A phenylalanine on a helix of the target, a bacterial DUF6922 domain-containing protein, sits in the middle of the site considered here, with hydrophobic and charged residues around it. The binder is a nanobody, numbered sequentially along its chain and not by an antibody scheme. All structures and binding outcomes below are computed, not measured.

Target sequence: MNILPENLNTLFWDINVQNFDPADYPEYTISRILEYGDENAFAWLKANFSENQIARVIKTNKQLSKKSSNFWAIVYKIPANEIASLTNNVSAV

Starting binder: EVQLVESGGGLVQPGGSLTLSCAASGFTFSDYPMAWYRQAPGKKRELVAGIRDDGVNAYMDSVKGRFTISRDNAKNSVYLQMNSLRAEDTAVYYCATSLDDDGYYENVWGQGTLVTVSS

Predicted starting complex, target first:
Amino acid sequence: MNILPENLNTLFWDINVQNFDPADYPEYTISRILEYGDENAFAWLKANFSENQIARVIKTNKQLSKKSSNFWAIVYKIPANEIASLTNNVSAV
Amino acid sequence: EVQLVESGGGLVQPGGSLTLSCAASGFTFSDYPMAWYRQAPGKKRELVAGIRDDGVNAYMDSVKGRFTISRDNAKNSVYLQMNSLRAEDTAVYYCATSLDDDGYYENVWGQGTLVTVSS
Repeated sequence: MNILPENLNTLFWDINVQNFDPADYPEYTISRILEYGDENAFAWLKANFSENQIARVIKTNKQLSKKSSNFWAIVYKIPANEIASLTNNVSAV
Repeated sequence: EVQLVESGGGLVQPGGSLTLSCAASGFTFSDYPMAWYRQAPGKKRELVAGIRDDGVNAYMDSVKGRFTISRDNAKNSVYLQMNSLRAEDTAVYYCATSLDDDGYYENVWGQGTLVTVSS
């Protein structure tokens, strides 16, 4: 049984955390913690998801802010040109 | 001109302590994350610690509890306090960040400071 720790419930304000299994929604769980979590939330994330899963979210998730993506790219040693939110894109009109 | 200048490296005995400093200039320091990396001879450069602009930090597992990263936004500086040093901590230590240059993020590195942990 995979249970979100109660101290992280406030990061997931848009769902019913009682019915939530983080392992079933890795991208959502990872991105929310990377964007809004503190050191304790990140320690939990590392204990429950592989570095490959986390790195993939850093690279591809467009809901991460540029500030968050920049920091985690440094931490995971990911080149900025491999990160969707940090590449210079033509904005949709 | 963007510059990152590390200082504070040296020779220290095992179990000793050392404080590294990195002075930054040429960008709005308080808006960007900072990190310390290290590279031992024959090894890939690896993250030691990172600190986000709001103070949230991350450490590699082998240094957690021994090293402390901090920043002083008023002095445009980032620090690495290294305690309980071991021979395997011997490396060139680099200060780093990633900056937005007209929508392109690029890594910026200092020149490095050597830390040698030896009897």

That phenylalanine is target Phe71. Each mutant is made from, and compared with, the template: the best design so far, initially the starting binder.

## Mutant 1: I51L and Y104R

Binder Ile51 in CDR2 grazes target Phe71, while Tyr104 in CDR3 has no steady contact. Do I51L and Y104R together weaken the interaction?

Prediction: No, it is essentially unaffected, and the template stays. Leu51 still grazes target Phe71, and Arg104 only brushes target Leu86. Binder Val56 and Tyr105 gain contacts with target Phe71 and Lys66, respectively, without evident benefit.

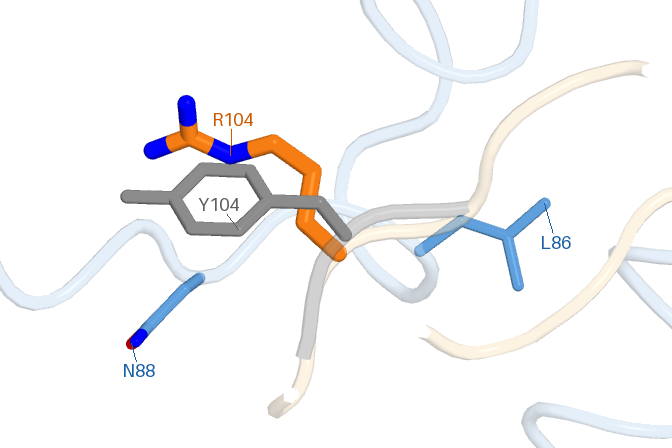
Y104R near target Leu86 and Asn88, with the old side chain gray, the new one orange and target residues blue. These views use one predicted model apiece and draw its polar contacts as dashes; the text goes by what most predictions agree on, which may be fewer bonds.

## Mutant 2: Y105F

Binder Tyr105 in CDR3 rests against target Asn70 and Leu86. Briefly, what does Y105F do to binding?

Prediction: It impairs binding severely, leaving no reliably modelled complex. Only a hydroxyl is removed, which suggests that this position needs a polar group.

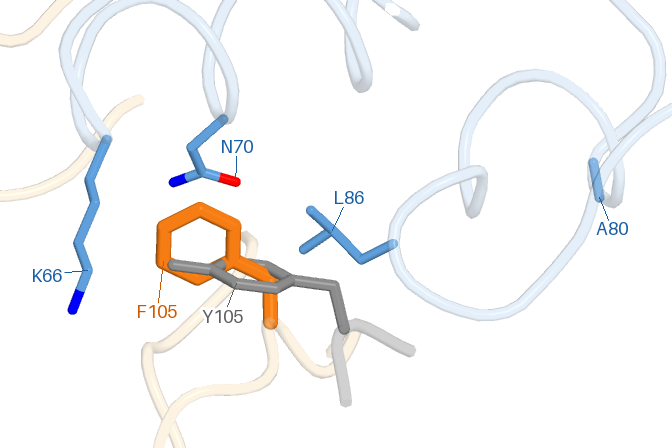
Y105F with target Lys66, Asn70, Ala80 and Leu86.

## Mutant 3: Y105N

The template keeps Tyr105 against target Asn70 and Leu86. Is Y105N a gain-of-affinity edit?

Prediction: No, expected affinity is about unchanged, and the edit is not kept. Binder Asn105 meets target Ala80 and Asn81 instead. Elsewhere, binder Ala35 and Ala96 reach target Ile74, while losses include the salt bridge from binder Asp61 to target Lys46. A small polar residue seems tolerable through a rearranged interface.

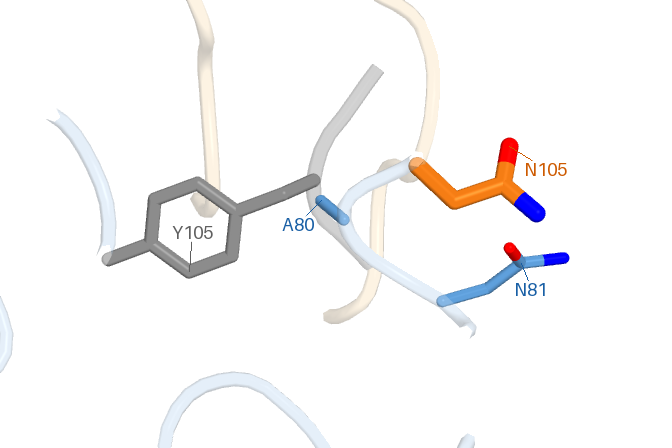
Y105N with target Ala80 and Asn81, the old binder laid onto the new pose.

## Mutant 4: D31E and N107E

Binder Asp31 in CDR1 just reaches target Lys67, and Asn107 in CDR3 has no lasting partner. Is the mutant with D31E and N107E an improvement on the template?

Prediction: Yes, an improvement, and it becomes the template. The contacts do not explain why: Glu31 still only brushes target Lys67, and Glu107 has no steady contact. Attraction to the target's lysines may help, but neither edit can be credited alone.

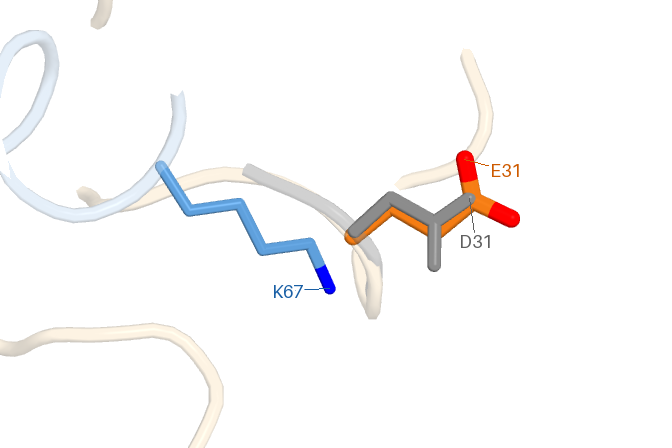
D31E beside target Lys67.

## Mutant 5: Y32F

Binder Tyr32 in CDR1 lightly touches target Asn70. In which direction does Y32F push binding?

Prediction: Nowhere; it stays about level, and the template stands. Phe32 keeps the light touch, and binder Val56 gains contact with target Asp38. This hydroxyl appears dispensable.

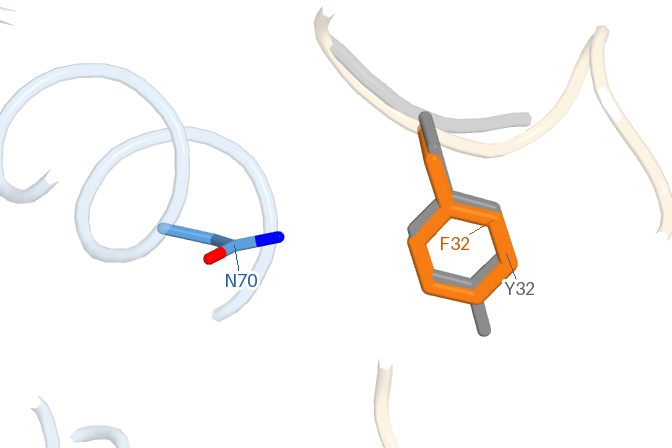
Y32F beside target Asn70.

## Mutant 6: S98G

Binder Ser98 in CDR3 hydrogen-bonds to target Asn70 through both backbone and side chain, and lies against target Ile74. Does S98G weaken the interaction?

Prediction: Yes, greatly, and no dependable pose emerges. Glycine lacks the bonding hydroxyl, and its flexibility may also unsettle the backbone hydrogen bond.

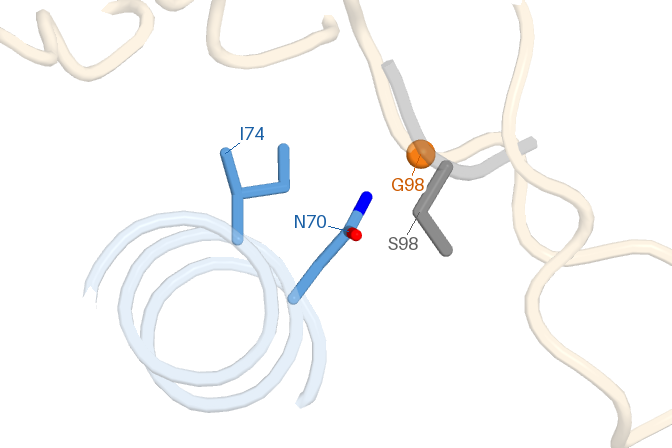
S98G with target Asn70 and Ile74.

## Mutant 7: D53G

Binder Asp53 in CDR2 forms a salt bridge with target Lys67. In short, how does D53G affect binding?

Prediction: It impairs binding badly, and the binder's placement becomes uncertain. Losing the charge pair is the likely cause, though glycine could also loosen the loop.

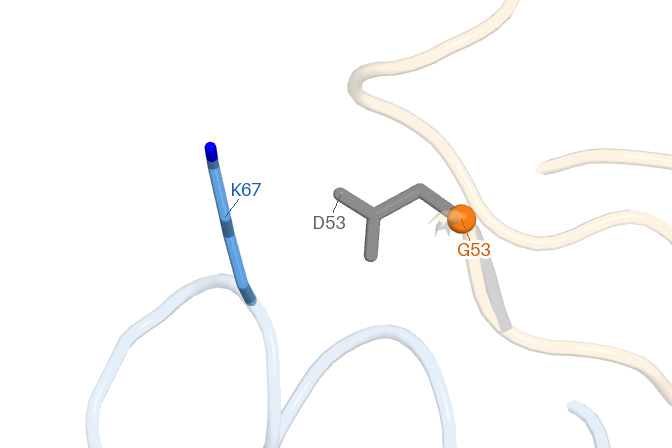
D53G beside target Lys67.

## Mutant 8: G50W and A58W

In the binder's CDR2, Gly50 skims target Phe71, and Ala58 sits against target Phe42 and Val75. Do G50W and A58W together bring a gain in affinity?

Prediction: No, expected affinity falls sharply, with no trustworthy pose. Two indole rings probably overfill the space between the proteins, although either might be responsible alone.

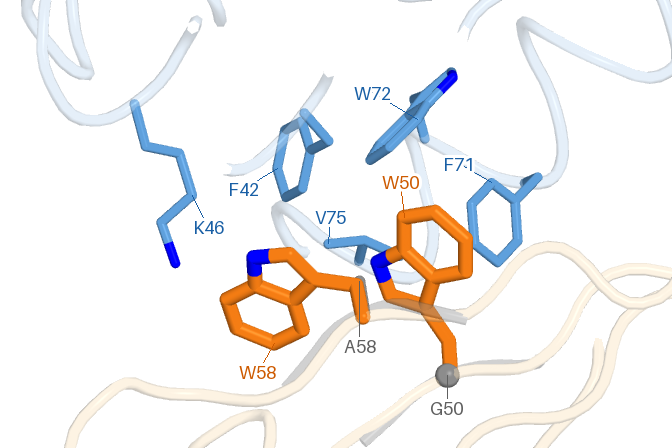
A58W and G50W laid onto the earlier design's pose, with target Phe42, Lys46, Phe71, Trp72 and Val75.

## Mutant 9: Y32F and D102L

Binder Tyr32 grazes target Asn70, while Asp102 in CDR3 makes no consistent contact. Do Y32F and D102L improve on the template?

Prediction: No, the designs are roughly equal, and neither edit is kept. Phe32 still grazes target Asn70 and Leu102 finds no steady partner, so both positions seem peripheral.

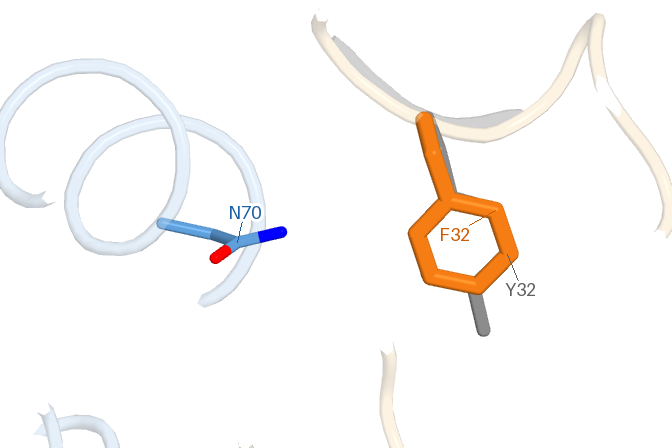
Y32F next to target Asn70.

## Mutant 10: T97E

Binder Thr97 in CDR3 makes only glancing contact with target Ile74. Which way does T97E move binding?

Prediction: Steeply downward, with no credible complex. So faint a contact does not explain the drop. A longer, charged side chain may disturb the base of the loop beside binder Ser98.

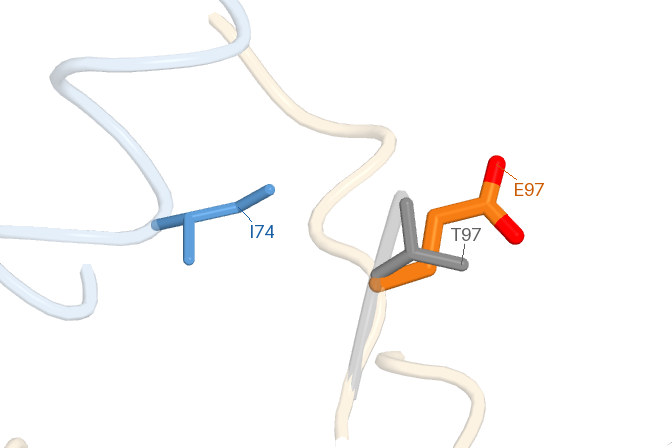
T97E laid onto the earlier design's pose, with target Ile74.

## Mutant 11: R52Y

Binder Arg52 in CDR2 lies against target Phe71. Does R52Y weaken the interaction?

Prediction: Yes, by a wide margin, and the pose is unresolved. Arginine can lie along an aromatic ring while offering a charged, hydrogen-bonding tip, a combination that the stiffer, neutral tyrosine probably cannot replace.

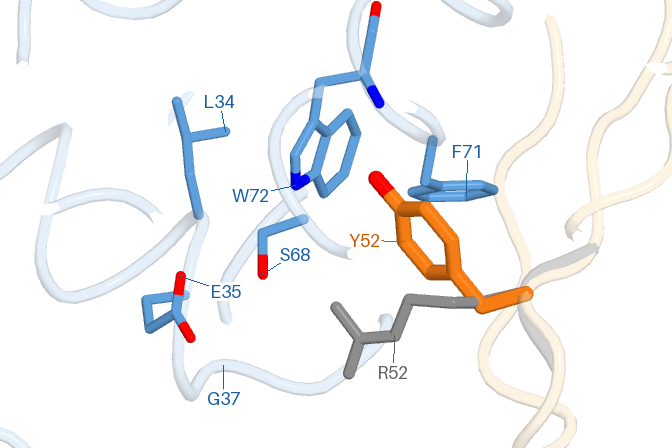
R52Y laid onto the earlier design's pose, with target Leu34, Glu35, Gly37, Ser68, Phe71 and Trp72.

## Mutant 12: R52F and S98D

Binder Arg52 contacts target Phe71, while binder Ser98 bonds to target Asn70 and touches target Ile74. Briefly, what do R52F and S98D do to binding?

Prediction: They impair it heavily, and no reliable arrangement is found. Both positions have already proved sensitive, so either edit could account for the loss.

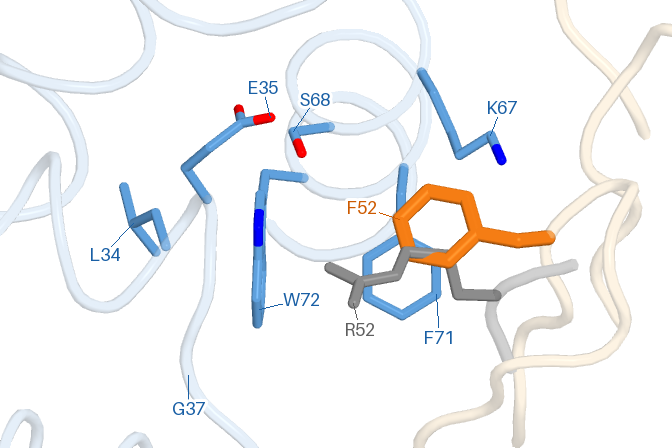
R52F with target Leu34, Glu35, Gly37, Lys67, Ser68, Phe71 and Trp72.

## Mutant 13: A58L

Binder Ala58 presents its methyl group to target Phe42 and Val75. Is A58L a gain-of-affinity edit?

Prediction: Yes, computed affinity improves, and A58L joins D31E and N107E in the template. Leu58 keeps both partners and also reaches target Phe71 and Trp72, probably filling a hydrophobic patch that alanine leaves partly open.

Binder Tyr37 trades its packing against target Ile74 for a hydrogen bond to the backbone of target Val75. Binder Val56 meets target Asp38, binder Ala96 replaces Ser98 against target Ile74, and binder Asp61 loses its salt bridge with target Lys46.

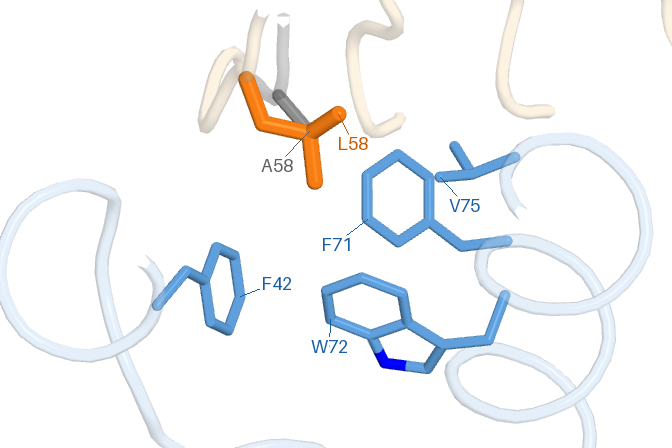
A58L with target Phe42, Phe71, Trp72 and Val75.

## Mutant 14: R52W

In the new template, Arg52 still rests on target Phe71. Is the R52W mutant an improvement?

Prediction: No, a large step backward, with no convincing pose. A broader ring seems no better a substitute than tyrosine, perhaps because both lack arginine's charge and flexibility.

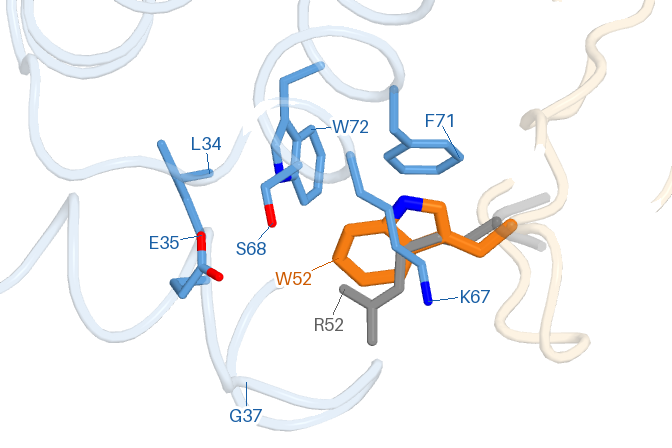
R52W with target Leu34, Glu35, Gly37, Lys67, Ser68, Phe71 and Trp72.

## Mutant 15: P33L and N57T

Binder Pro33 in CDR1 nestles against target Asn70, Phe71 and Ile74, while Asn57 in CDR2 now only brushes target Glu39. In which direction do P33L and N57T push binding?

Prediction: Far downward, and the complex cannot be modelled with confidence. Losing the compact, rigid proline is a plausible cause, but its effect is not separated from that of N57T.

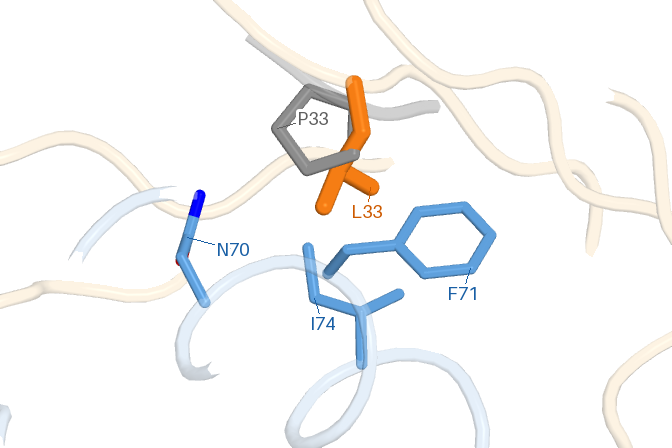
P33L with target Asn70, Phe71 and Ile74.

## Mutant 16: R52F

Binder Arg52 remains against target Phe71. Does R52F alone weaken the interaction?

Prediction: Yes, drastically, leaving no settled pose. On this template the loss needs no help from S98D. Tyrosine, tryptophan and phenylalanine all fare alike, suggesting that an aromatic ring cannot do this arginine's job.

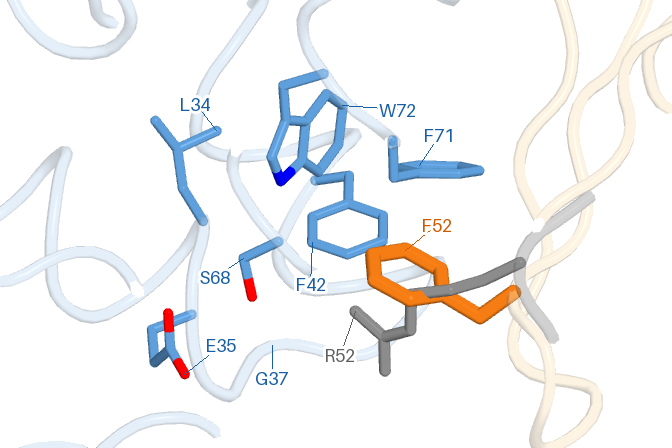
R52F with target Leu34, Glu35, Gly37, Phe42, Ser68, Phe71 and Trp72.

## Mutant 17: V56R

Binder Val56 in CDR2 leans on target Asp38. In short, how does V56R affect binding?

Prediction: It improves binding, and the edit is kept. Arg56 hydrogen-bonds to the backbone of target Glu35, Tyr36 and Gly37, where a helix gives way to a loop. Exposed carbonyls at a helix end probably suit its long, positive side chain.

Binder Arg52 gains hydrogen bonds to target Ser68 and the backbone of target Leu34. Binder Glu31 forms a salt bridge with target Lys67, while binder Pro33 loses contact with target Ile74.

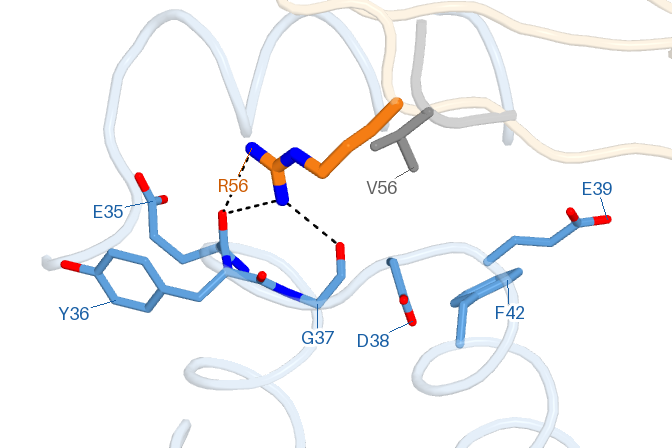
V56R with target Glu35, Tyr36, Gly37, Asp38, Glu39 and Phe42.

## What the target wants

The best design carries D31E, V56R, A58L and N107E. It is predicted to bind far better than the start, and its interface is modelled with confidence.

Final binder: EVQLVESGGGLVQPGGSLTLSCAASGFTFSEYPMAWYRQAPGKKRELVAGIRDDGRNLYMDSVKGRFTISRDNAKNSVYLQMNSLRAEDTAVYYCATSLDDDGYYEEVWGQGTLVTVSS

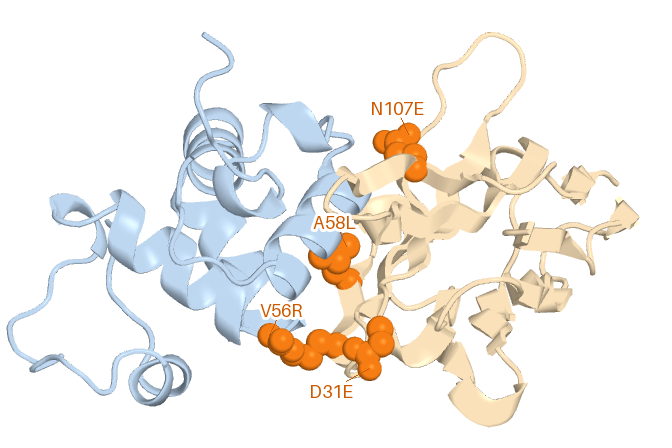
The whole final complex, with the target pale blue, the binder pale orange and side chains that differ from the start as orange spheres.

The predictions favor a binder that covers target Phe71 and its hydrophobic neighbors with moderately sized side chains: leucine at 58, Pro33 alongside, and framework Leu47 on target Val75. Beside this core, they favor arginines at binder positions 52 and 56, which donate hydrogen bonds to the target backbone from Leu34 to Gly37.

They also favor polar partners around the rim. Binder Ser98 bonds to target Asn70, and binder Tyr37 to the backbone of target Ile74 and Val75. Binder Asp53 and Glu31 pair with target Lys67, binder Glu107 with target Lys77, and binder Lys64 with target Glu39. Binder position 105 accepts tyrosine or asparagine, both polar.

The binder edits they disfavor are aromatic rings at 52, glycine at 53 or 98, glutamate at 97 and phenylalanine at 105, along with the pairings of G50W with A58W and of P33L with N57T.